Engineer: The target is a helix-turn-helix domain-containing protein from Streptococcus. The site in question is made of helices and their adjoining loops, and the binder is a nanobody.

Target sequence: MNFFYEVKAKEWLSIIINDYYSQQKEKKINPDDNQALDNVKHYINDHLTTTIPQDLLAKIAMMSKTKLKNLFKFKYNMTITEYIQEQRMNLAEHLLTTTQLEIKEVANAVGYKSHSRFSSLFKKYIGVYPHELKKQTTLLSTRLPCDTCCNQTCQLQNNS

Starting nanobody: QVQLVESGGGLVQAGGSLRLSCAASGRTSSILSMGWFRQAPGKERDIVAAIVLGRPVTYYADSVKGRFTISRDNAKNTVYLQMNSLKPEDTAVYYCNAYAGNPRTGRTYDSWGQGTQVTVSS

In silico complex, binder last:
Amino acid sequence: MNFFYEVKAKEWLSIIINDYYSQQKEKKINPDDNQALDNVKHYINDHLTTTIPQDLLAKIAMMSKTKLKNLFKFKYNMTITEYIQEQRMNLAEHLLTTTQLEIKEVANAVGYKSHSRFSSLFKKYIGVYPHELKKQTTLLSTRLPCDTCCNQTCQLQNNS
Amino acid sequence: QVQLVESGGGLVQAGGSLRLSCAASGRTSSILSMGWFRQAPGKERDIVAAIVLGRPVTYYADSVKGRFTISRDNAKNTVYLQMNSLKPEDTAVYYCNAYAGNPRTGRTYDSWGQGTQVTVSS
């Protein structure tokens, strides 16, 4: 029995279900508010590694902070803070796996001054501490992306 | 999706210079970092340089430090690799890479250009 594949299948199903519910929620939000949420998400992505004040995001959305927070969580099933943290940790994982940057340098690159804060968040979103991933990546340094499948989105590497 | 188009490769004498360009198009707002990798014949594809978007953070492989400079034109969604003091060992296919996020699915992905040949003759 392949327990690993059973865990992977449950992960994919969860992703599909969340996507479906997010699309249903989008239909229940007026078009101007949907566009405003998209504008906020684009701004976050463009400035991910900088300080992003929620007052600024509310200004971009032309909403109160409270309305923005409620709509964002309603549509995307996560808070703005959680979204920013998860995206920063995804970038940190990428930098740790593709460069020789030290963990402190990676933390700074994704917007954190505190090494311990960064490590705790990394564990929360990635599932292992940054040091553990760096050791694991050193052992896998001979695995290169192939030219025909240029995305390193293999789900087997993220199941733990 | 993000599409990447490289240019600027070619044949150059040792000690010479080249400037590679990589223009990103499509969903460029999802890009978190960009960089250059290279693959010489019979060798593995290795990172050359990378830049994190939104912060002044760059990375260079030890073999190219002081000779290569990565930079970005934010207005054009383009990254450059200025390659100076080129050596025969720099001969490779150079690939542009963009690392991008998709927050809706929780996934991230790499996009790659088709590559541009750099040949440094002795």

Analyst: All the structures and binding effects we discuss are computed predictions, with no measurement behind them. Residues are numbered sequentially along each chain, not by an antibody scheme.

Engineer: What does Y99K, in the binder's CDR3, do to the starting design?

Analyst: It ranks worse. An aromatic ring gives way to a flexible, positively charged chain, but neither version is placed reliably on the target, so contacts cannot explain the result.

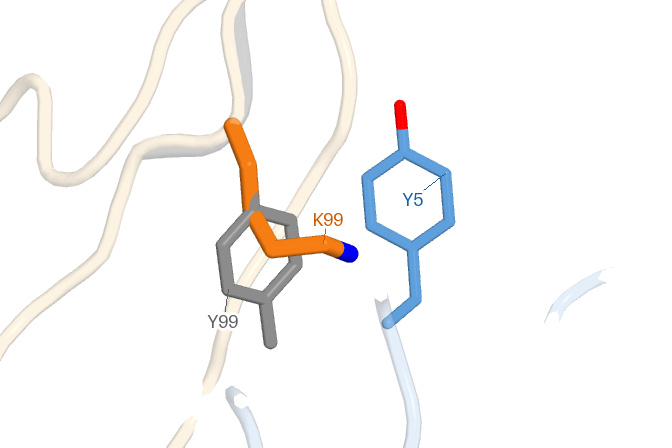
Y99K near target Y5, with the old binder laid onto the new pose, the old side chain gray, the new one orange and target residues blue. Dashes in these pictures mark polar contacts in a single prediction; the discussion ignores those that don't recur across predictions.

Engineer: And L32I, in CDR1?

Analyst: Predicted affinity decreases relative to the start. Isoleucine keeps leucine's size while branching closer to the backbone. The binding geometry stays uncertain, leaving the cause open.

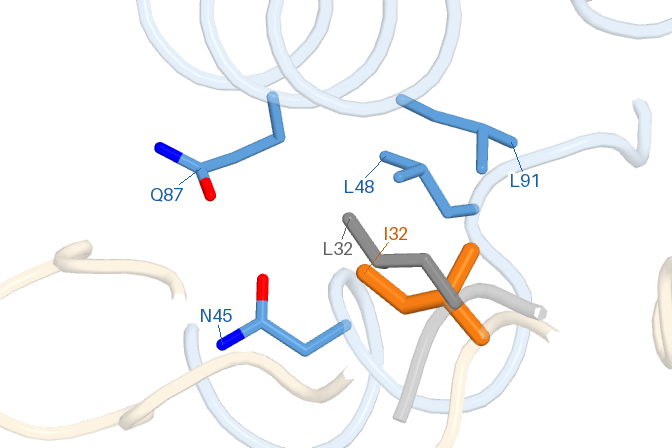
L32I with target N45, L48, Q87 and L91.

Engineer: V52L lengthens a hydrophobic side chain in CDR2. How does it fare?

Analyst: Computed binding goes down, and the start remains the running best. Without a dependable pose for either design, I cannot say what the extra carbon meets.

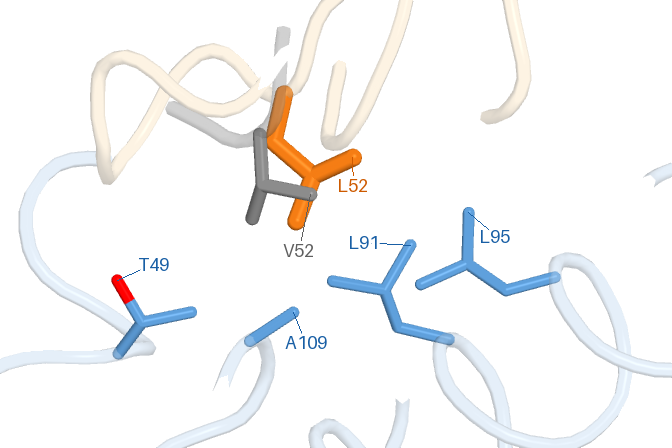
V52L with target T49, L91, L95 and A109.

Engineer: What about a negative charge in CDR3, with Y99D?

Analyst: That is predicted to weaken binding, again without a settled pose. Both charges fall below tyrosine, which suggests that this position prefers a neutral or aromatic side chain.

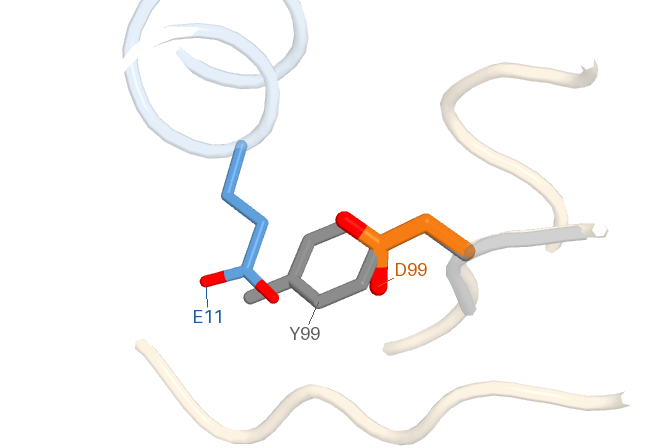
Y99D near target E11, with the old binder laid onto the new pose.

Engineer: And Y99F, which removes the tyrosine's hydroxyl?

Analyst: It ranks better and becomes the running best. The nanobody now takes a well-defined position, with F99 against target N90, L91 and H94 on one helix. Burying a hydroxyl or a charge without a partner is costly, which may be why phenylalanine suits this spot more than tyrosine, lysine or aspartate.

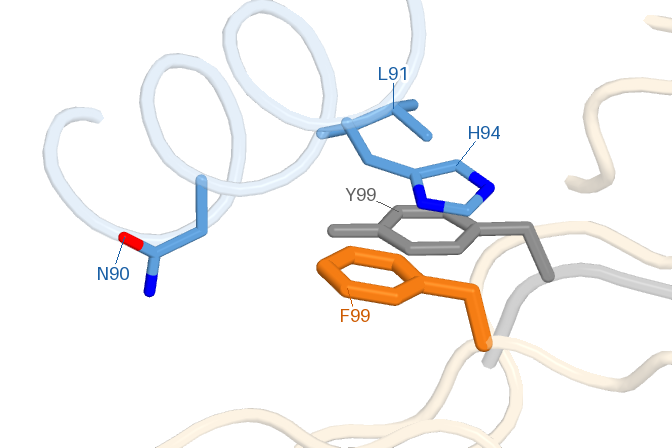
Y99F with target N90, L91 and H94.

Engineer: With F99 carried forward, what happens with G101R in the same loop?

Analyst: Predicted affinity decreases, so glycine stays. It has no consistent target contact, yet with arginine the pose becomes uncertain. The loop may need glycine's small size or backbone freedom.

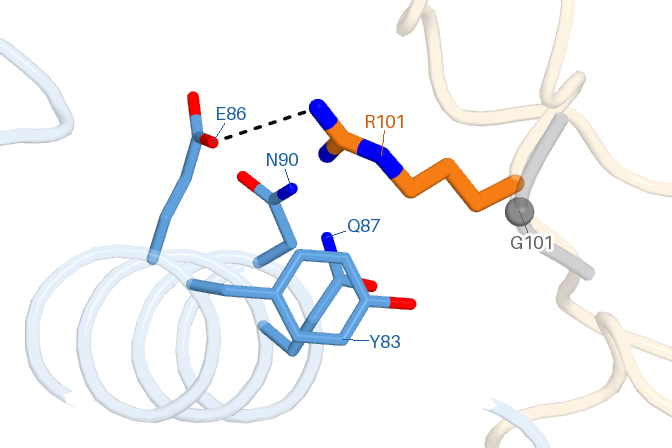
G101R with target Y83, E86, Q87 and N90.

Engineer: How about R104S, further along CDR3?

Analyst: It ranks about the same and is not kept. Arginine forms salt bridges with target D19 and E26 and rests against S22, whereas serine only grazes target N18, D19 and Y76. Those bridges apparently bring little net benefit, perhaps because pairing charges means stripping water from them.

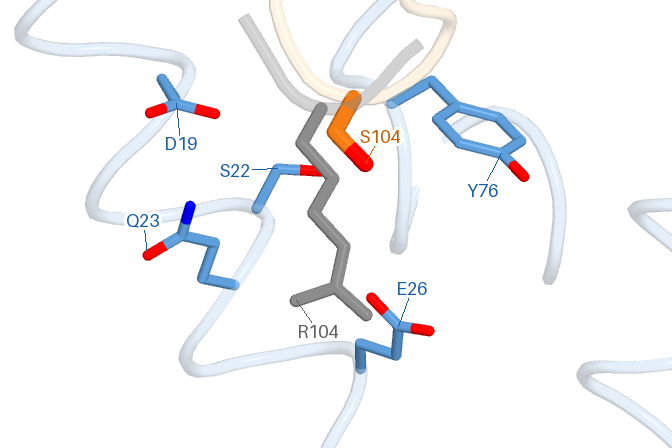
R104S with target D19, S22, Q23, E26 and Y76.

Engineer: What does V57F do in CDR2?

Analyst: Computed binding goes up, making this the running best. Valine contacts target A109, and phenylalanine also reaches target L101, plausibly covering more of a hydrophobic patch.

The pose shifts too. Binder framework residue I47 meets target T99, while binder R55 hydrogen-bonds through its backbone to target T49 and also bonds to the backbone of target N108. Binder Y59 loses its packing against target Q100. The benefit may therefore extend beyond the ring itself.

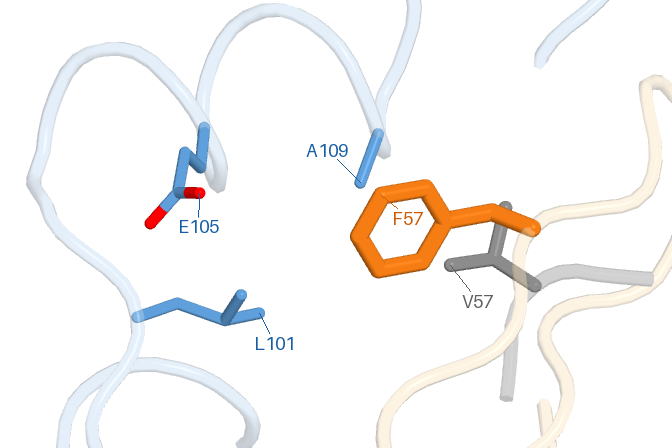
V57F with target L101, E105 and A109.

Engineer: How does G101R fare now that F57 is present?

Analyst: It ranks far worse than the running best. Glycine only brushes target Q87, while arginine lies against it and forms a salt bridge with target E86. The nanobody moves, bringing its R104 into a bridge with target D19 and its W112 onto target L144, but losing the bond from its R55 backbone to target T49. These contacts do not readily explain so large a drop, though both arginine variants suggest that the loop accommodates bulk poorly here.

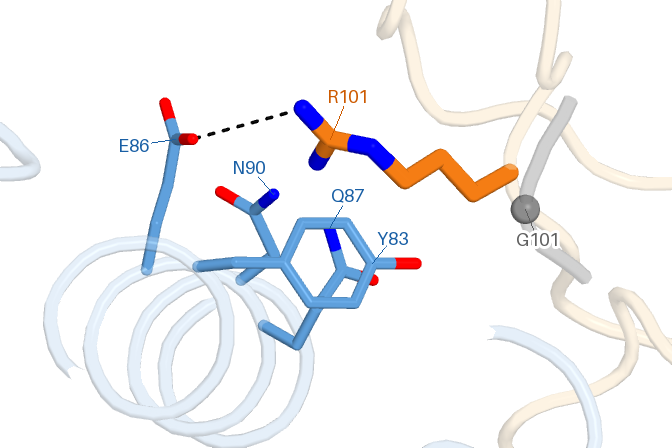
G101R with target Y83, E86, Q87 and N90.

Engineer: And D110Y, toward the end of CDR3?

Analyst: Predicted affinity is essentially unchanged, so D110 stays. Aspartate skims target H94 and C154. Tyrosine hydrogen-bonds to target H94 and sits against both it and P145, while binder R104 gains a salt bridge to target D19. Added contacts do not necessarily mean a net gain.

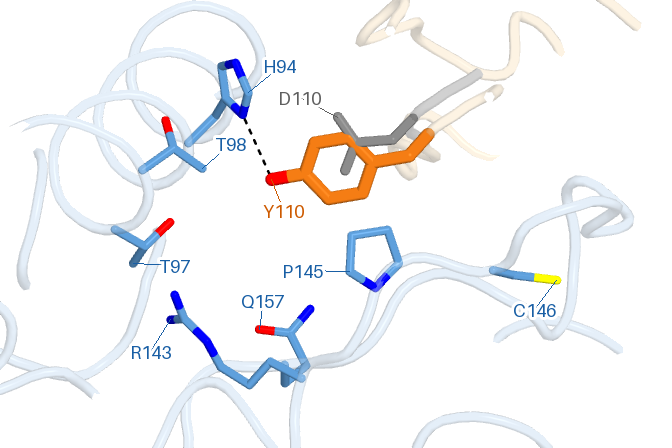
D110Y with target H94, T97, T98, R143, P145, C146 and Q157.

Engineer: R55G removes a CDR2 side chain. What follows?

Analyst: It is predicted to strengthen binding and joins the running best. Arginine's hydrogen bonds to target T49 and N108 go, leaving glycine in faint contact with T49. As the pose adjusts, neighbouring binder G54 forms backbone-to-backbone hydrogen bonds with target L48 and T49, and its backbone also bonds to the T49 side chain. Binder V52 loses contact with target L95. I infer that a smaller, more flexible residue lets the two loops lie close together.

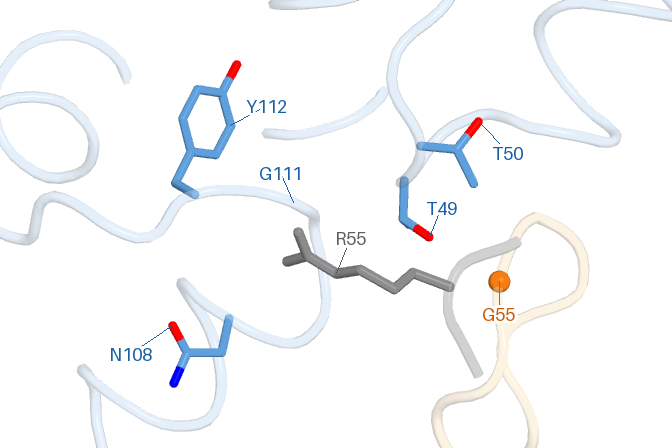
R55G with target T49, T50, N108, G111 and Y112.

Engineer: What about reversing a CDR1 charge with R27D?

Analyst: Computed binding holds about level, and the substitution is left out. Neither residue engages the target consistently, which fits that indifference. A new contact between binder R107 and target N159 brings no evident benefit.

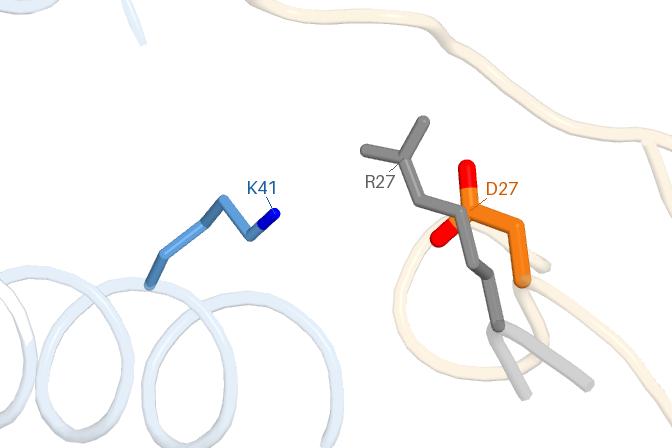
R27D with target K41.

Engineer: And reversing a CDR3 charge with R104E?

Analyst: Predicted affinity increases, and E104 is carried forward. Arginine's salt bridges to target D19 and E26 and its contact with S22 give way to a bridge with target K41 and packing against Y76. In the shifted pose, the backbone of binder G101 hydrogen-bonds to target Q87, and binder P103 settles against target E86 and Q87.

Since serine makes little difference in an earlier background, removing arginine is probably not enough. Glutamate seems to find a charge partner that seats the whole loop better.

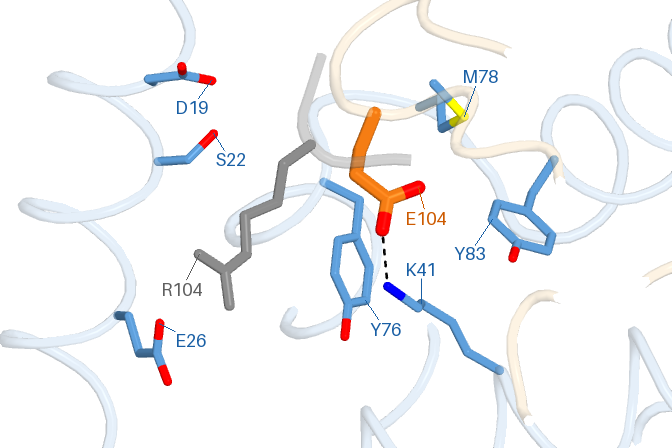
R104E with target D19, S22, E26, K41, Y76, M78 and Y83.

Engineer: How does V52S in CDR2 compare with that design?

Analyst: It ranks far worse. Valine sits against target L91, which serine hardly reaches. Binder L32 also loses target L48, although binder F57 gains target L95. A small polar group probably leaves the leucine poorly covered. Given the V52L result on the starting design, valine's size and shape may matter along with its hydrophobicity.

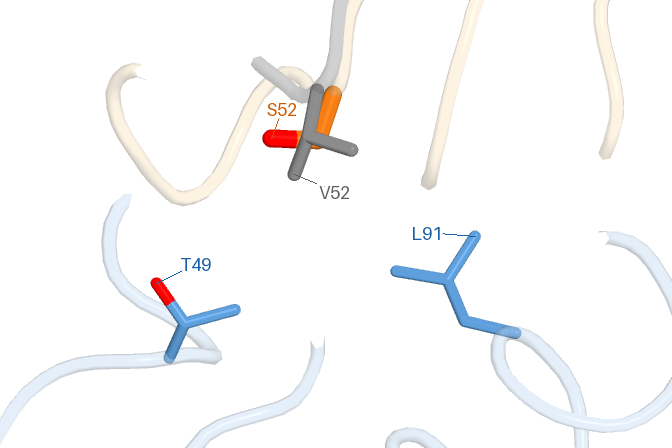
V52S with target T49 and L91.

Engineer: What does G54D do in that loop?

Analyst: Computed binding goes down sharply, so G54 stays. Aspartate lies against target D46 and H47, and the backbone hydrogen bonds to target L48 and T49 disappear. As the pose moves, binder L32 and G101 lose their contacts with target Q87, and binder P103 trades target M78 for a backbone hydrogen bond to target K41. A side chain likely obstructs the close backbone pairing, and placing an acid beside target D46 may add repulsion.

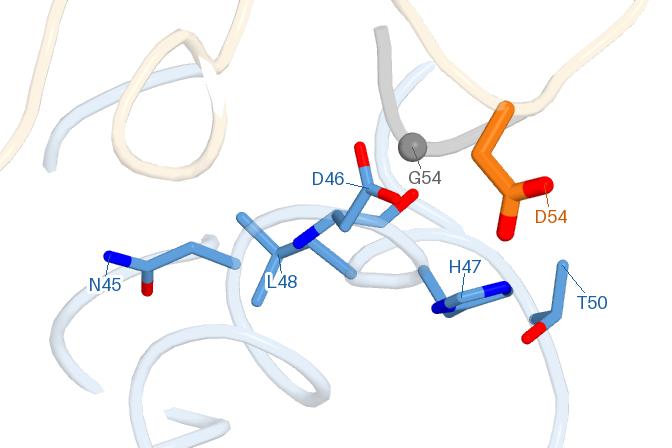
G54D with target N45, D46, H47, L48 and T50.

Engineer: Back in CDR3, what about F99L?

Analyst: It is predicted to weaken binding and is not kept. In the running best, phenylalanine spans target N90 and H94, while leucine contacts L91 and H94. The pose changes, and the binder loses the contacts of L32 with target L48, G101 with target Q87, and P103 with target M78. Hydrophobicity alone seems insufficient here.

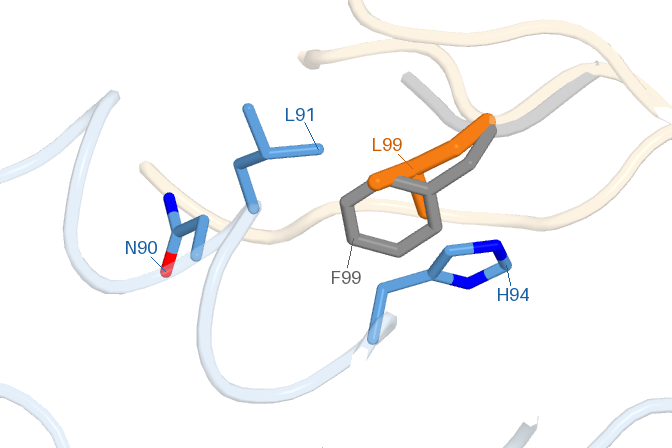
F99L with target N90, L91 and H94, the old binder laid onto the new pose.

Engineer: And methionine there, F99M?

Analyst: Predicted affinity decreases greatly against the running best. Methionine also exchanges target N90 for L91 while retaining H94. The nanobody shifts, separating its L32 from target L91 and breaking its G101 bond to target Q87, and its P103 leaves target M78 and gains K41. Together, the variants at position 99 suggest that a flat, rigid, nonpolar ring helps position the surrounding interface.

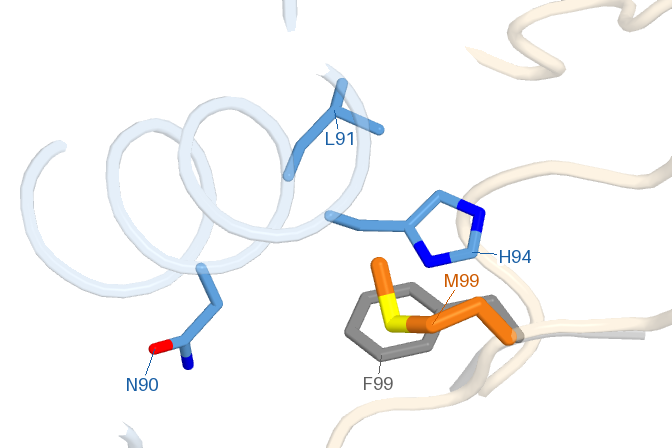
F99M with target N90, L91 and H94.

Engineer: What happens with L53I in CDR2?

Analyst: The ranking scarcely moves, and leucine stays. Both side chains make only glancing contact with target D46, so the change in branching probably has little to act on.

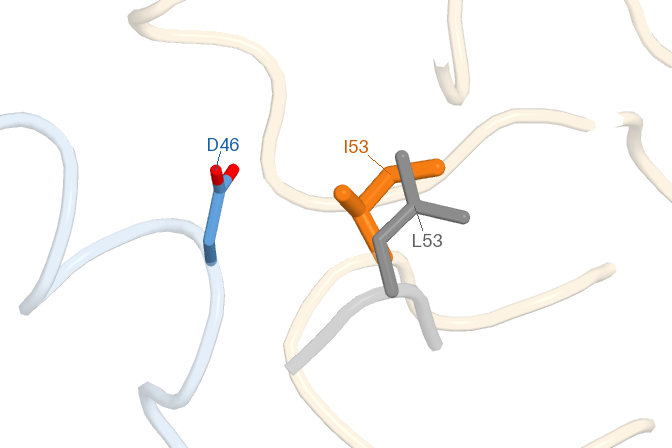
L53I with target D46.

Engineer: Which design is best overall?

Analyst: The one carrying R55G+V57F+Y99F+R104E. It ranks far better than the start, and its interface is predicted with confidence.

Final nanobody: QVQLVESGGGLVQAGGSLRLSCAASGRTSSILSMGWFRQAPGKERDIVAAIVLGGPFTYYADSVKGRFTISRDNAKNTVYLQMNSLKPEDTAVYYCNAFAGNPETGRTYDSWGQGTQVTVSS

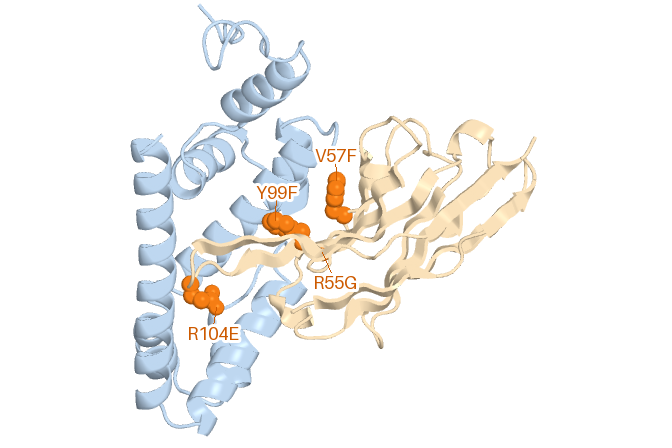
The whole final complex, with the target pale blue, the binder pale orange and the side chains of R55G+V57F+Y99F+R104E as orange spheres.

Engineer: So what does this target want from a binder?

Analyst: In CDR3, the predictions favor phenylalanine at 99 against target N90 and H94, glycine at 101 with its backbone bonded to target Q87, and glutamate at 104 paired with target K41. In CDR2, they favor valine at 52 on target L91, phenylalanine at 57 across target L101 and A109, and glycines at 54 and 55, which appear to permit backbone pairing with target L48 and T49.

Around these, binder L32 meets target N45, L48, Q87 and L91, and binder P103 meets target M78, Y83, E86 and Q87. Binder F37, I47 and Y59 cover the target stretch from T98 to L101. Of these supporting positions, only 32 is varied, so their preferences are less certain.

The predictions argue against charge, a hydroxyl or a nonaromatic chain at binder position 99, arginine at 101, aspartate at 54 and serine at 52. Leucine at 52 and isoleucine at 32 are also disfavored, though only in a design with an uncertain pose. The substitutions at 27, 53 and 110 make little difference. Overall, the favored substitutions seem to help whole loops sit against the target, while an added salt bridge or hydrogen bond alone does not assure higher predicted affinity.